# Fitting a minibinder to an archaeal thioredoxin

The active-site face of this archaeal thioredoxin posed a mixed chemical problem. It combined a tryptophan, prolines and loop backbone with an arginine and an aspartate, so a binder had to cover nonpolar surface while accommodating polar groups that would otherwise be in water.

Target sequence: MVTELNESTFDQFVESNKIAIIDCWAPWCGPCRRMGPIIDEVAEELAGKVGVAKLNTDENQGIAVRFQINAIPTLLVFKDNILVQALVGLRPKESIIEFINTL

Starting 81-residue minibinder: MKIEIKRDKNGYRYVSVLDDNGKELLRYDLELEAFSFNAKGMKKIAKFMSEYEDYLKKAPLKEFNSFEEFKSYMEEFKKKQ

Predicted structure:
């Protein structure tokens, strides 16, 4: 089950996971909705290794500004509470897992 | 407002929404399948573009002077496929 974050829960989530993957989306974005099942599979396959969550950028514009999110879908990838990558665009599960395995 | 179906210098297709001063308000990158945005109020247009993605990948490169013109053209293009 992938958690929906907001401005009050975002920092704790990133701090609580060695590796955190945040799927940044909006309701009007078709490719973002197609990313949902993919990120669910990533969460299942990497259970216990990474934290996976979602962030609605329309409802959390402060976070979007803070990380300069001006394109969606975007995966924000954190390691040890440091943003290490922003992956823009719709991506297959294998591409995401391959990147995570390099960290 | 202007809406353009174009290719970038690498040949990748995108759809761009420009204001009357030529400022890009929204871009739909059809290769990355991602929206880039610089303005509020583009949700209806972005939703339409999402619904027509497969047709936007094949449609002729073209400019439109309004959302209604763009929408009507794409609806007719879909019927002919």
């Amino acid at each position: 089950m992938v958690t929906e974050l907001n401005e009050s829960t975002f920092d704790q989530f990133v701090e609580s996971n060695k590796i955190a993957i945040i799927d940044c989306w909006a309701p009007w974005c078709g490719p973002c909705r197609r990313m949902g099942p993919i990120i669910d599979e990533v969460a299942e396959e990497l259970a216990g290794k990474v934290g996976v969550a979602k962030l609605n950028t329309d409802e959390n514009q402060g976070i979007a500004v803070r990380f300069q999110i001006n394109a969606i879908p975007t995966l924000l990838v954190f390691k040890d509470n440091i943003l290490v990558q922003a992956l823009v665009g719709l991506r297959p599960k294998e591409s995401i897992i391959e990147f995570i395995n390099t960290l | 407002m202007k809406i353009e179906i174009k290719r970038d210098k690498n040949g990748y297709r995108y759809v761009s929404v420009l204001d009357d001063n030529g400022k890009e308000l929204l871009r739909y990158d059809l290769e990355l399948e991602a929206f880039s945005f610089n303005a509020k109020g583009m949700k209806k247009i972005a939703k339409f573009m999402s619904e027509y993605e497969d047709y936007l990948k094949k449609a002729p490169l073209k400019e439109f002077n309004s959302f209604e013109e763009f929408k009507s053209y794409m609806e007719e293009f879909k019927k002919k496929q």

All structures and binding effects here were computed, not measured, and may be mistaken. A script made each variant from the running best, initially the starting design. Residues belong to the binder unless labelled as the target's.

## Around the target's active-site motif

Y28V shortened a tyrosine on the binder's third strand that rested against target P31. The change was predicted to impair binding severely, and no reliable bound arrangement emerged. Valine may have been too short to reach the proline or to support neighbouring binder side chains.

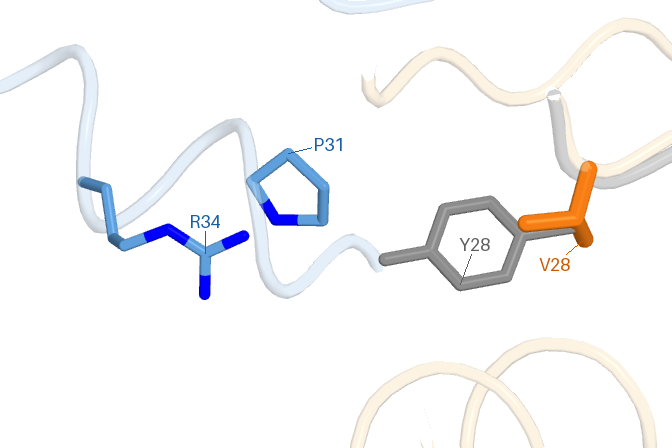
Y28V is shown near target P31 and R34, with the old side chain gray, the new one orange and target residues blue. These views use one predicted model apiece and draw its polar contacts as dashes; the discussion ignores those that don't recur across predictions.

F35W enlarged a fourth-strand phenylalanine that lay against target W28 and C29 and shared a backbone hydrogen bond with target I72. Binding was predicted to weaken greatly. The complex could not be modelled with confidence, perhaps because the fused rings of tryptophan needed more room than this spot allowed.

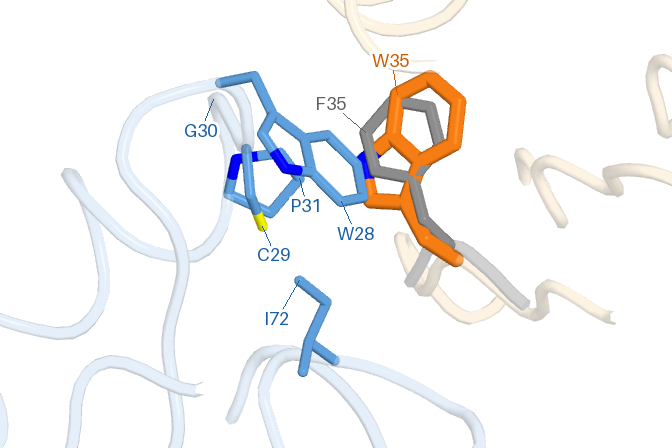
F35W is shown among target W28, C29, G30, P31 and I72.

F35E put a carboxylate in place of the same ring beside target W28 and C29. This too was predicted to impair binding heavily, leaving no dependable pose. Burying a charge against nonpolar groups costs hydration energy, a likely problem here.

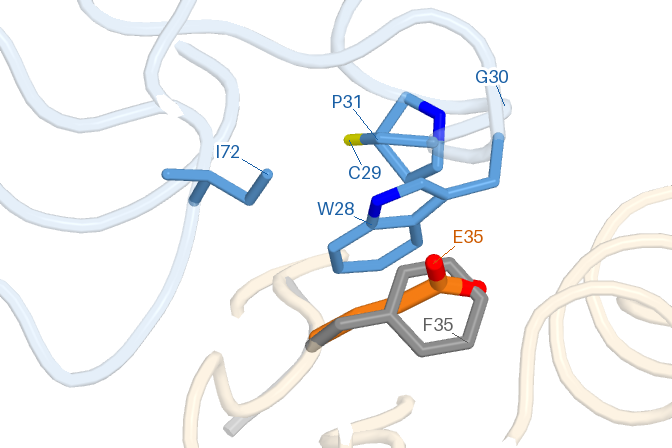
Target W28, C29, P31 and I72 surround F35E.

On the binder's first helix, S50Q lengthened a serine that hydrogen-bonded to the backbone of target G30. The prediction was for much weaker binding, with no convincing placement of the binder. Glutamine can also donate hydrogen bonds, but it probably could not fit where the helix approached the target so closely.

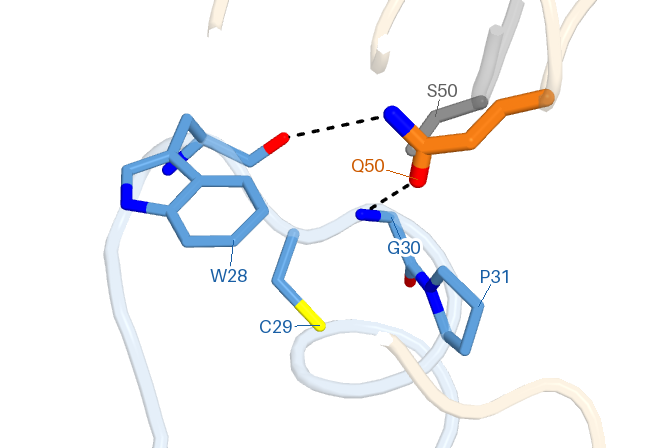
S50Q appears beside target W28, C29, G30 and P31.

## Beside the target's arginine

E33H replaced a fourth-strand glutamate that touched target P31 and L90 and formed a salt bridge with target R34. It was predicted to weaken binding. Histidine kept both packing contacts but lost the salt bridge, suggesting that the glutamate's charge contributed something beyond its shape.

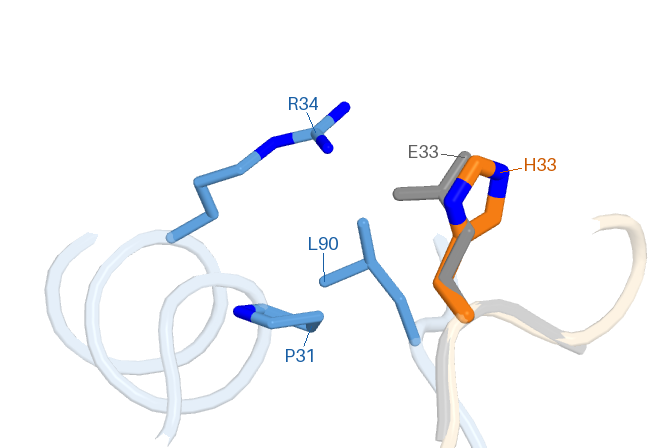
E33H is drawn with target P31, R34 and L90.

E53Q neutralized the other salt-bridge partner of target R34, located on the first helix. Predicted binding stayed about the same, and the change was not kept. Glutamine made a hydrogen bond to the arginine, so a neutral polar partner of similar length apparently sufficed here.

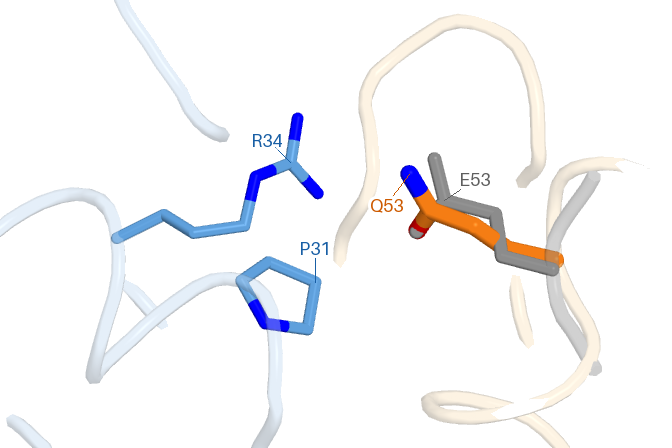
E53Q is shown next to target P31 and R34.

## The fourth strand and its adjoining loop

F35Y added a hydroxyl to the ring that contacted target W28 and C29. The addition was predicted to impair binding. Tyrosine retained those contacts and the backbone bond to target I72, and also touched target P31. The contacts did not explain the loss, though a partly buried hydroxyl could have carried a cost.

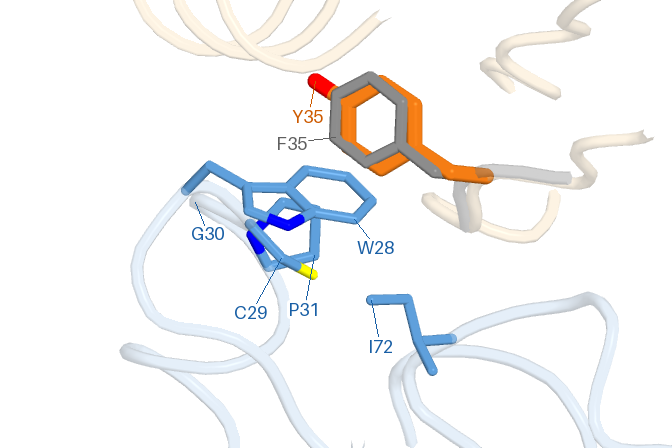
F35Y lies among target W28, C29, P31 and I72.

F35V exchanged the ring against target W28 and C29 for a short, branched side chain. Binding was predicted to weaken sharply, and no trustworthy complex resulted. Although valine suits a strand, it probably lacked the reach to cover this patch.

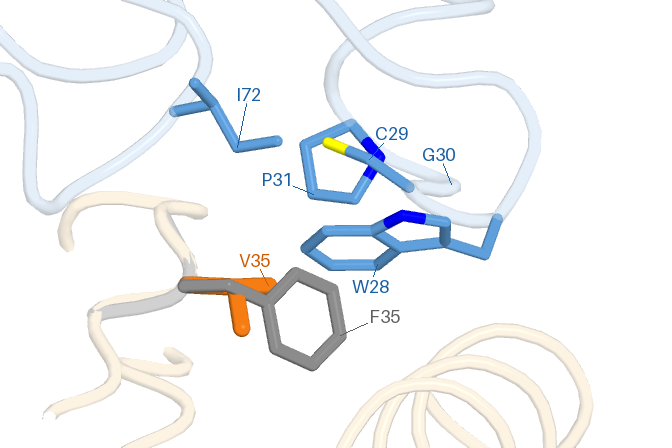
F35V is pictured with target W28, C29, P31 and I72.

With F35M, a flexible nonpolar chain took the phenylalanine's place beside target W28 and C29. This variant was predicted to impair binding. Methionine preserved both contacts and the bond to target I72, while S36 gained contact with target A71 and F37 stopped packing against target N70. A flexible chain plausibly filled the space less well than a flat, rigid ring.

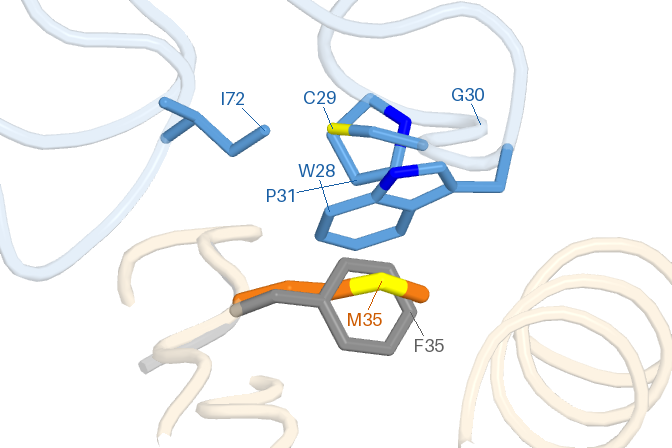
Target W28, C29, P31 and I72 frame F35M.

L32T changed the loop residue just before the fourth strand, whose backbone hydrogen-bonded to that of target L90. It was predicted to improve binding and became the running best. The backbone bond remained, K47 gained contact with target W28, and F37 lost its packing against target N70, A71 and I72. Threonine made no new contact itself, so the benefit may have come indirectly, through the loop's shape or the seating of the binder.

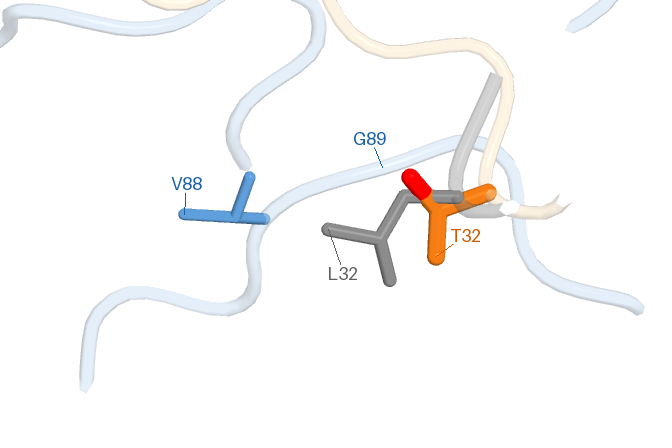
L32T is shown near target V88 and G89.

On the T32 background, A34S added a hydroxyl to a fourth-strand alanine that only grazed target I72, P73, V88 and G89. Binding was predicted to weaken. Serine brushed the same residues, and the contact between K47 and target W28 disappeared. This largely nonpolar recess may have offered neither spare room nor a partner for a hydroxyl.

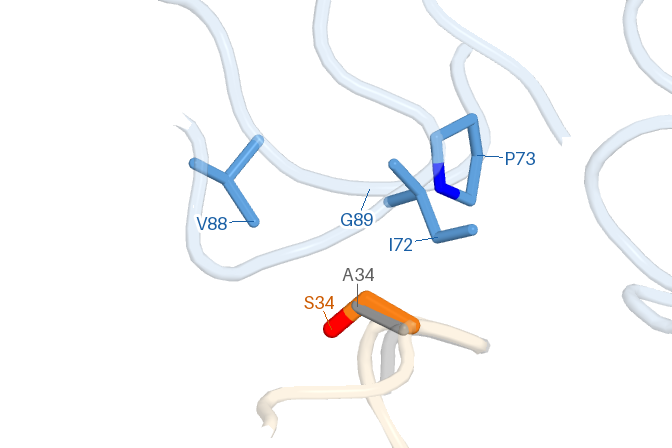
A34S appears with target I72, P73, V88 and G89.

F35I replaced the phenylalanine, which in the running best touched target P31 as well as W28 and C29. The change was predicted to impair binding. Isoleucine held on to target W28, C29 and the I72 backbone bond but missed P31. Meanwhile K47 left target W28, and F37 regained its packing against target N70, A71 and I72. As with methionine, an aliphatic chain seemed only a partial substitute for the ring.

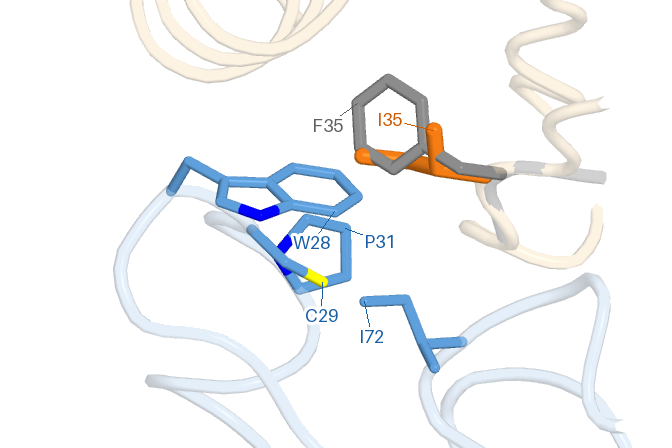
F35I is drawn beside target W28, C29, P31 and I72.

## Where helix and strand flank the target's tryptophan

K43Y put an aromatic ring in place of a first-helix lysine that formed a salt bridge with target D58. Weaker binding was predicted. Tyrosine lay against target W28 and the salt bridge was gone, while K47 lost target W28 and F37 recovered its packing against target N70, A71 and I72. The added packing apparently did not repay the loss of the charge pair.

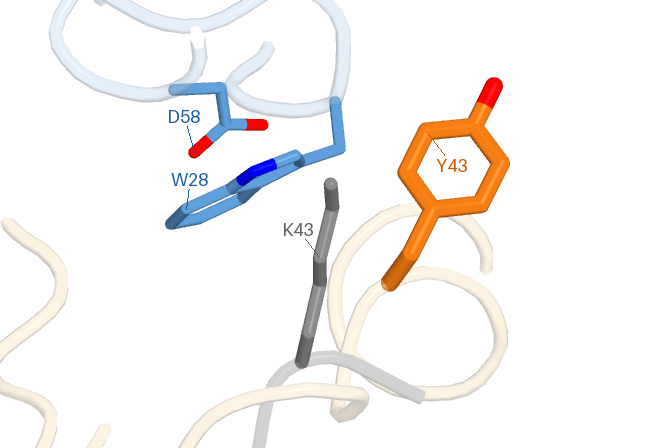
K43Y is shown with target W28 and D58.

Back on the strand, A34T introduced a branched side chain where alanine had skimmed target I72, P73, V88 and G89. This was predicted to weaken binding. Threonine pressed against target G89, with the same shifts at F37 and K47 as in the preceding variant. Together with serine, it suggested that extra bulk, a hydroxyl or both were unwelcome so close to the target backbone.

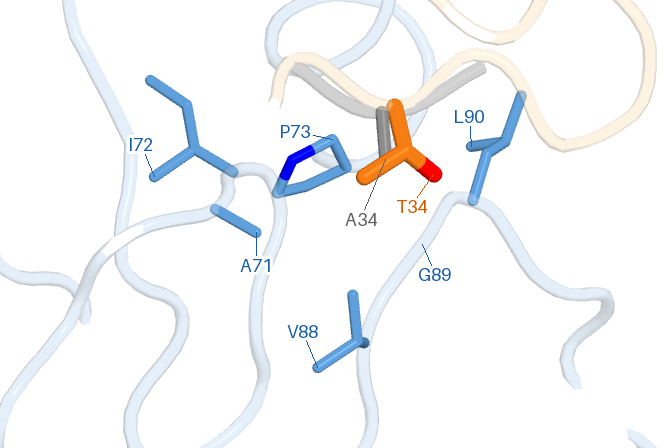
A34T sits among target A71, I72, P73, V88, G89 and L90.

S50V removed the helix hydroxyl that now hydrogen-bonded to the backbones of both target W28 and G30. It was predicted to impair binding drastically, and the binder could not be placed reliably. Valine is bulkier than serine and its side chain cannot hydrogen-bond, and either difference could have mattered.

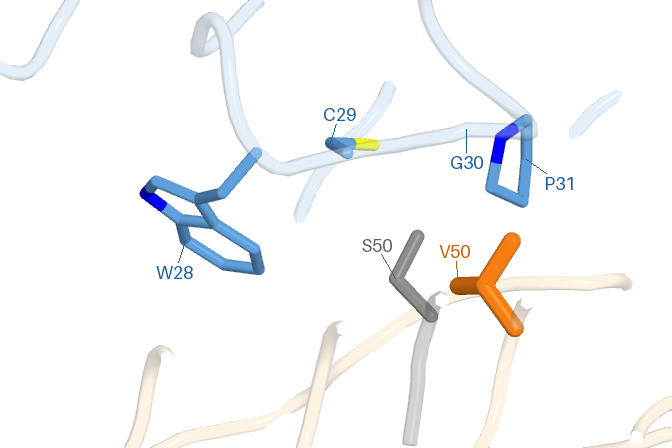
S50V is pictured near target W28, C29, G30 and P31.

S50I placed a larger hydrophobic group at that same link to target W28 and G30. Again binding was predicted to weaken greatly, with no credible pose. Since polar glutamine had also fared badly, the position seemed to need a small side chain, probably with serine's short-range hydrogen bonding.

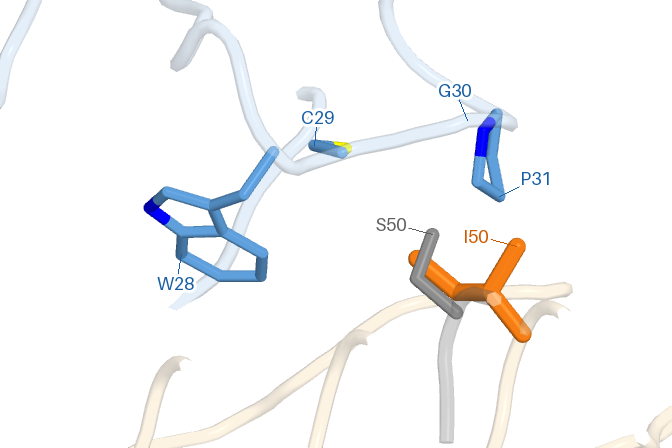
Target W28, C29, G30 and P31 are shown around S50I.

## The edges of the interface

S36V changed a fourth-strand serine that made only glancing contact with target N70 and A71. The variant was predicted to strengthen binding and became the running best, carrying L32T with it. Valine itself still hardly touched those residues, but the F37 backbone gained another hydrogen bond to target N70, and binder Y28 lost contact with target P31. Valine favors extended backbone conformations, so it may have steadied the strand for pairing with the target.

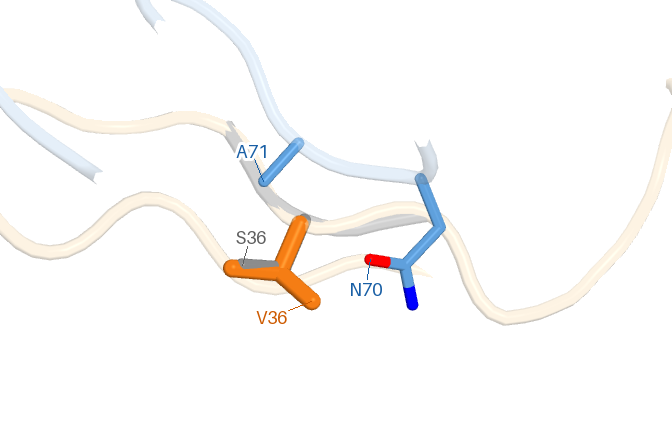
S36V appears beside target N70 and A71.

D54E lengthened a first-helix aspartate that had no persistent contact with the target. It was predicted to leave binding essentially unchanged and was not carried forward. Glutamate found no lasting partner either, consistent with a conservative change outside the interface.

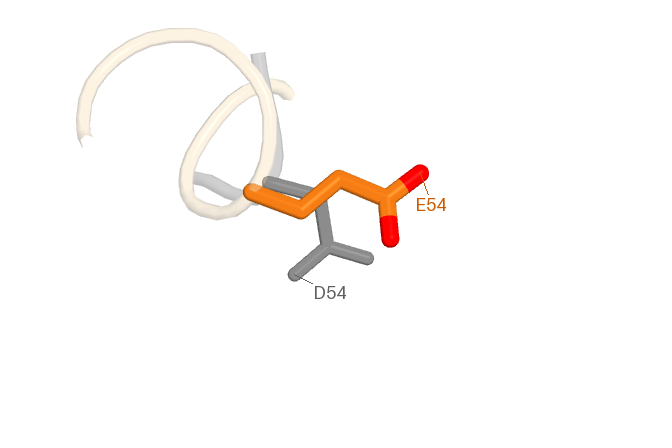
D54E is shown with no target residue close enough to draw.

E53I swapped the glutamate paired with target R34 for a branched hydrophobic residue. Binding was predicted to weaken severely. Isoleucine scarcely reached the arginine, and F37 lost its extra hydrogen bond to target N70, although binder Y28 regained target P31 and F37 touched target I72. Given that glutamine had been tolerated, the likely problem was leaving the arginine without a polar partner at this position.

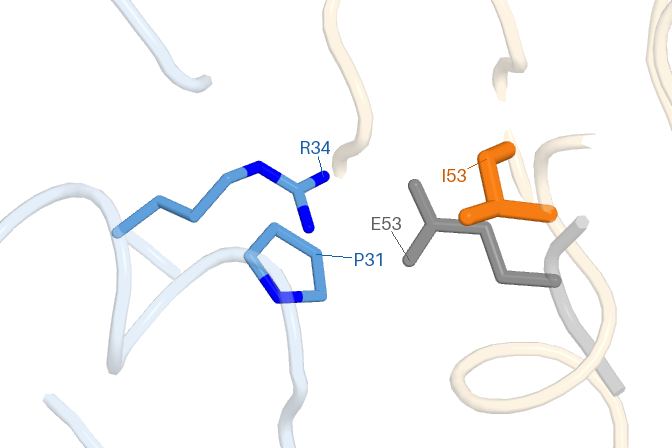
E53I is drawn with target P31 and R34.

## The whole interface

The best design overall combined L32T and S36V, which together were predicted to improve binding greatly over the start. Its interface was modelled with confidence.

Final sequence: MKIEIKRDKNGYRYVSVLDDNGKELLRYDLETEAFVFNAKGMKKIAKFMSEYEDYLKKAPLKEFNSFEEFKSYMEEFKKKQ

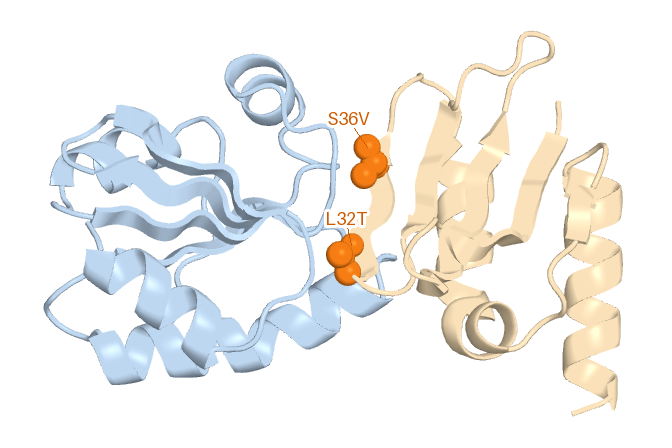
The final complex is shown with the target pale blue, the binder pale orange and the side chains changed by L32T and S36V as orange spheres.

The predictions favored a binder that paired backbone with backbone, joining T32, F35 and F37 to target L90, I72 and N70, respectively. Threonine at 32 and valine at 36 seemed to support this segment indirectly, since neither added a contact of its own. Position 34 did best as a small, nonpolar alanine. Position 35 preferred phenylalanine against target W28, C29 and P31: tyrosine, methionine and isoleucine fell short, and tryptophan, glutamate and valine fell much further.

Around that core, F37, K43, A46 and K47 covered target W28, while a small serine at 50 bonded to the target backbone. The target's charges were best met by lysine at 43 for D58 and by glutamate at 33 for R34, with either glutamate or glutamine at 53. The predictions argued against enlarging 34 or 50, putting a charge at 35, giving up those polar partners, or cutting binder Y28 down to valine, even though that tyrosine no longer packed against the target in the final model.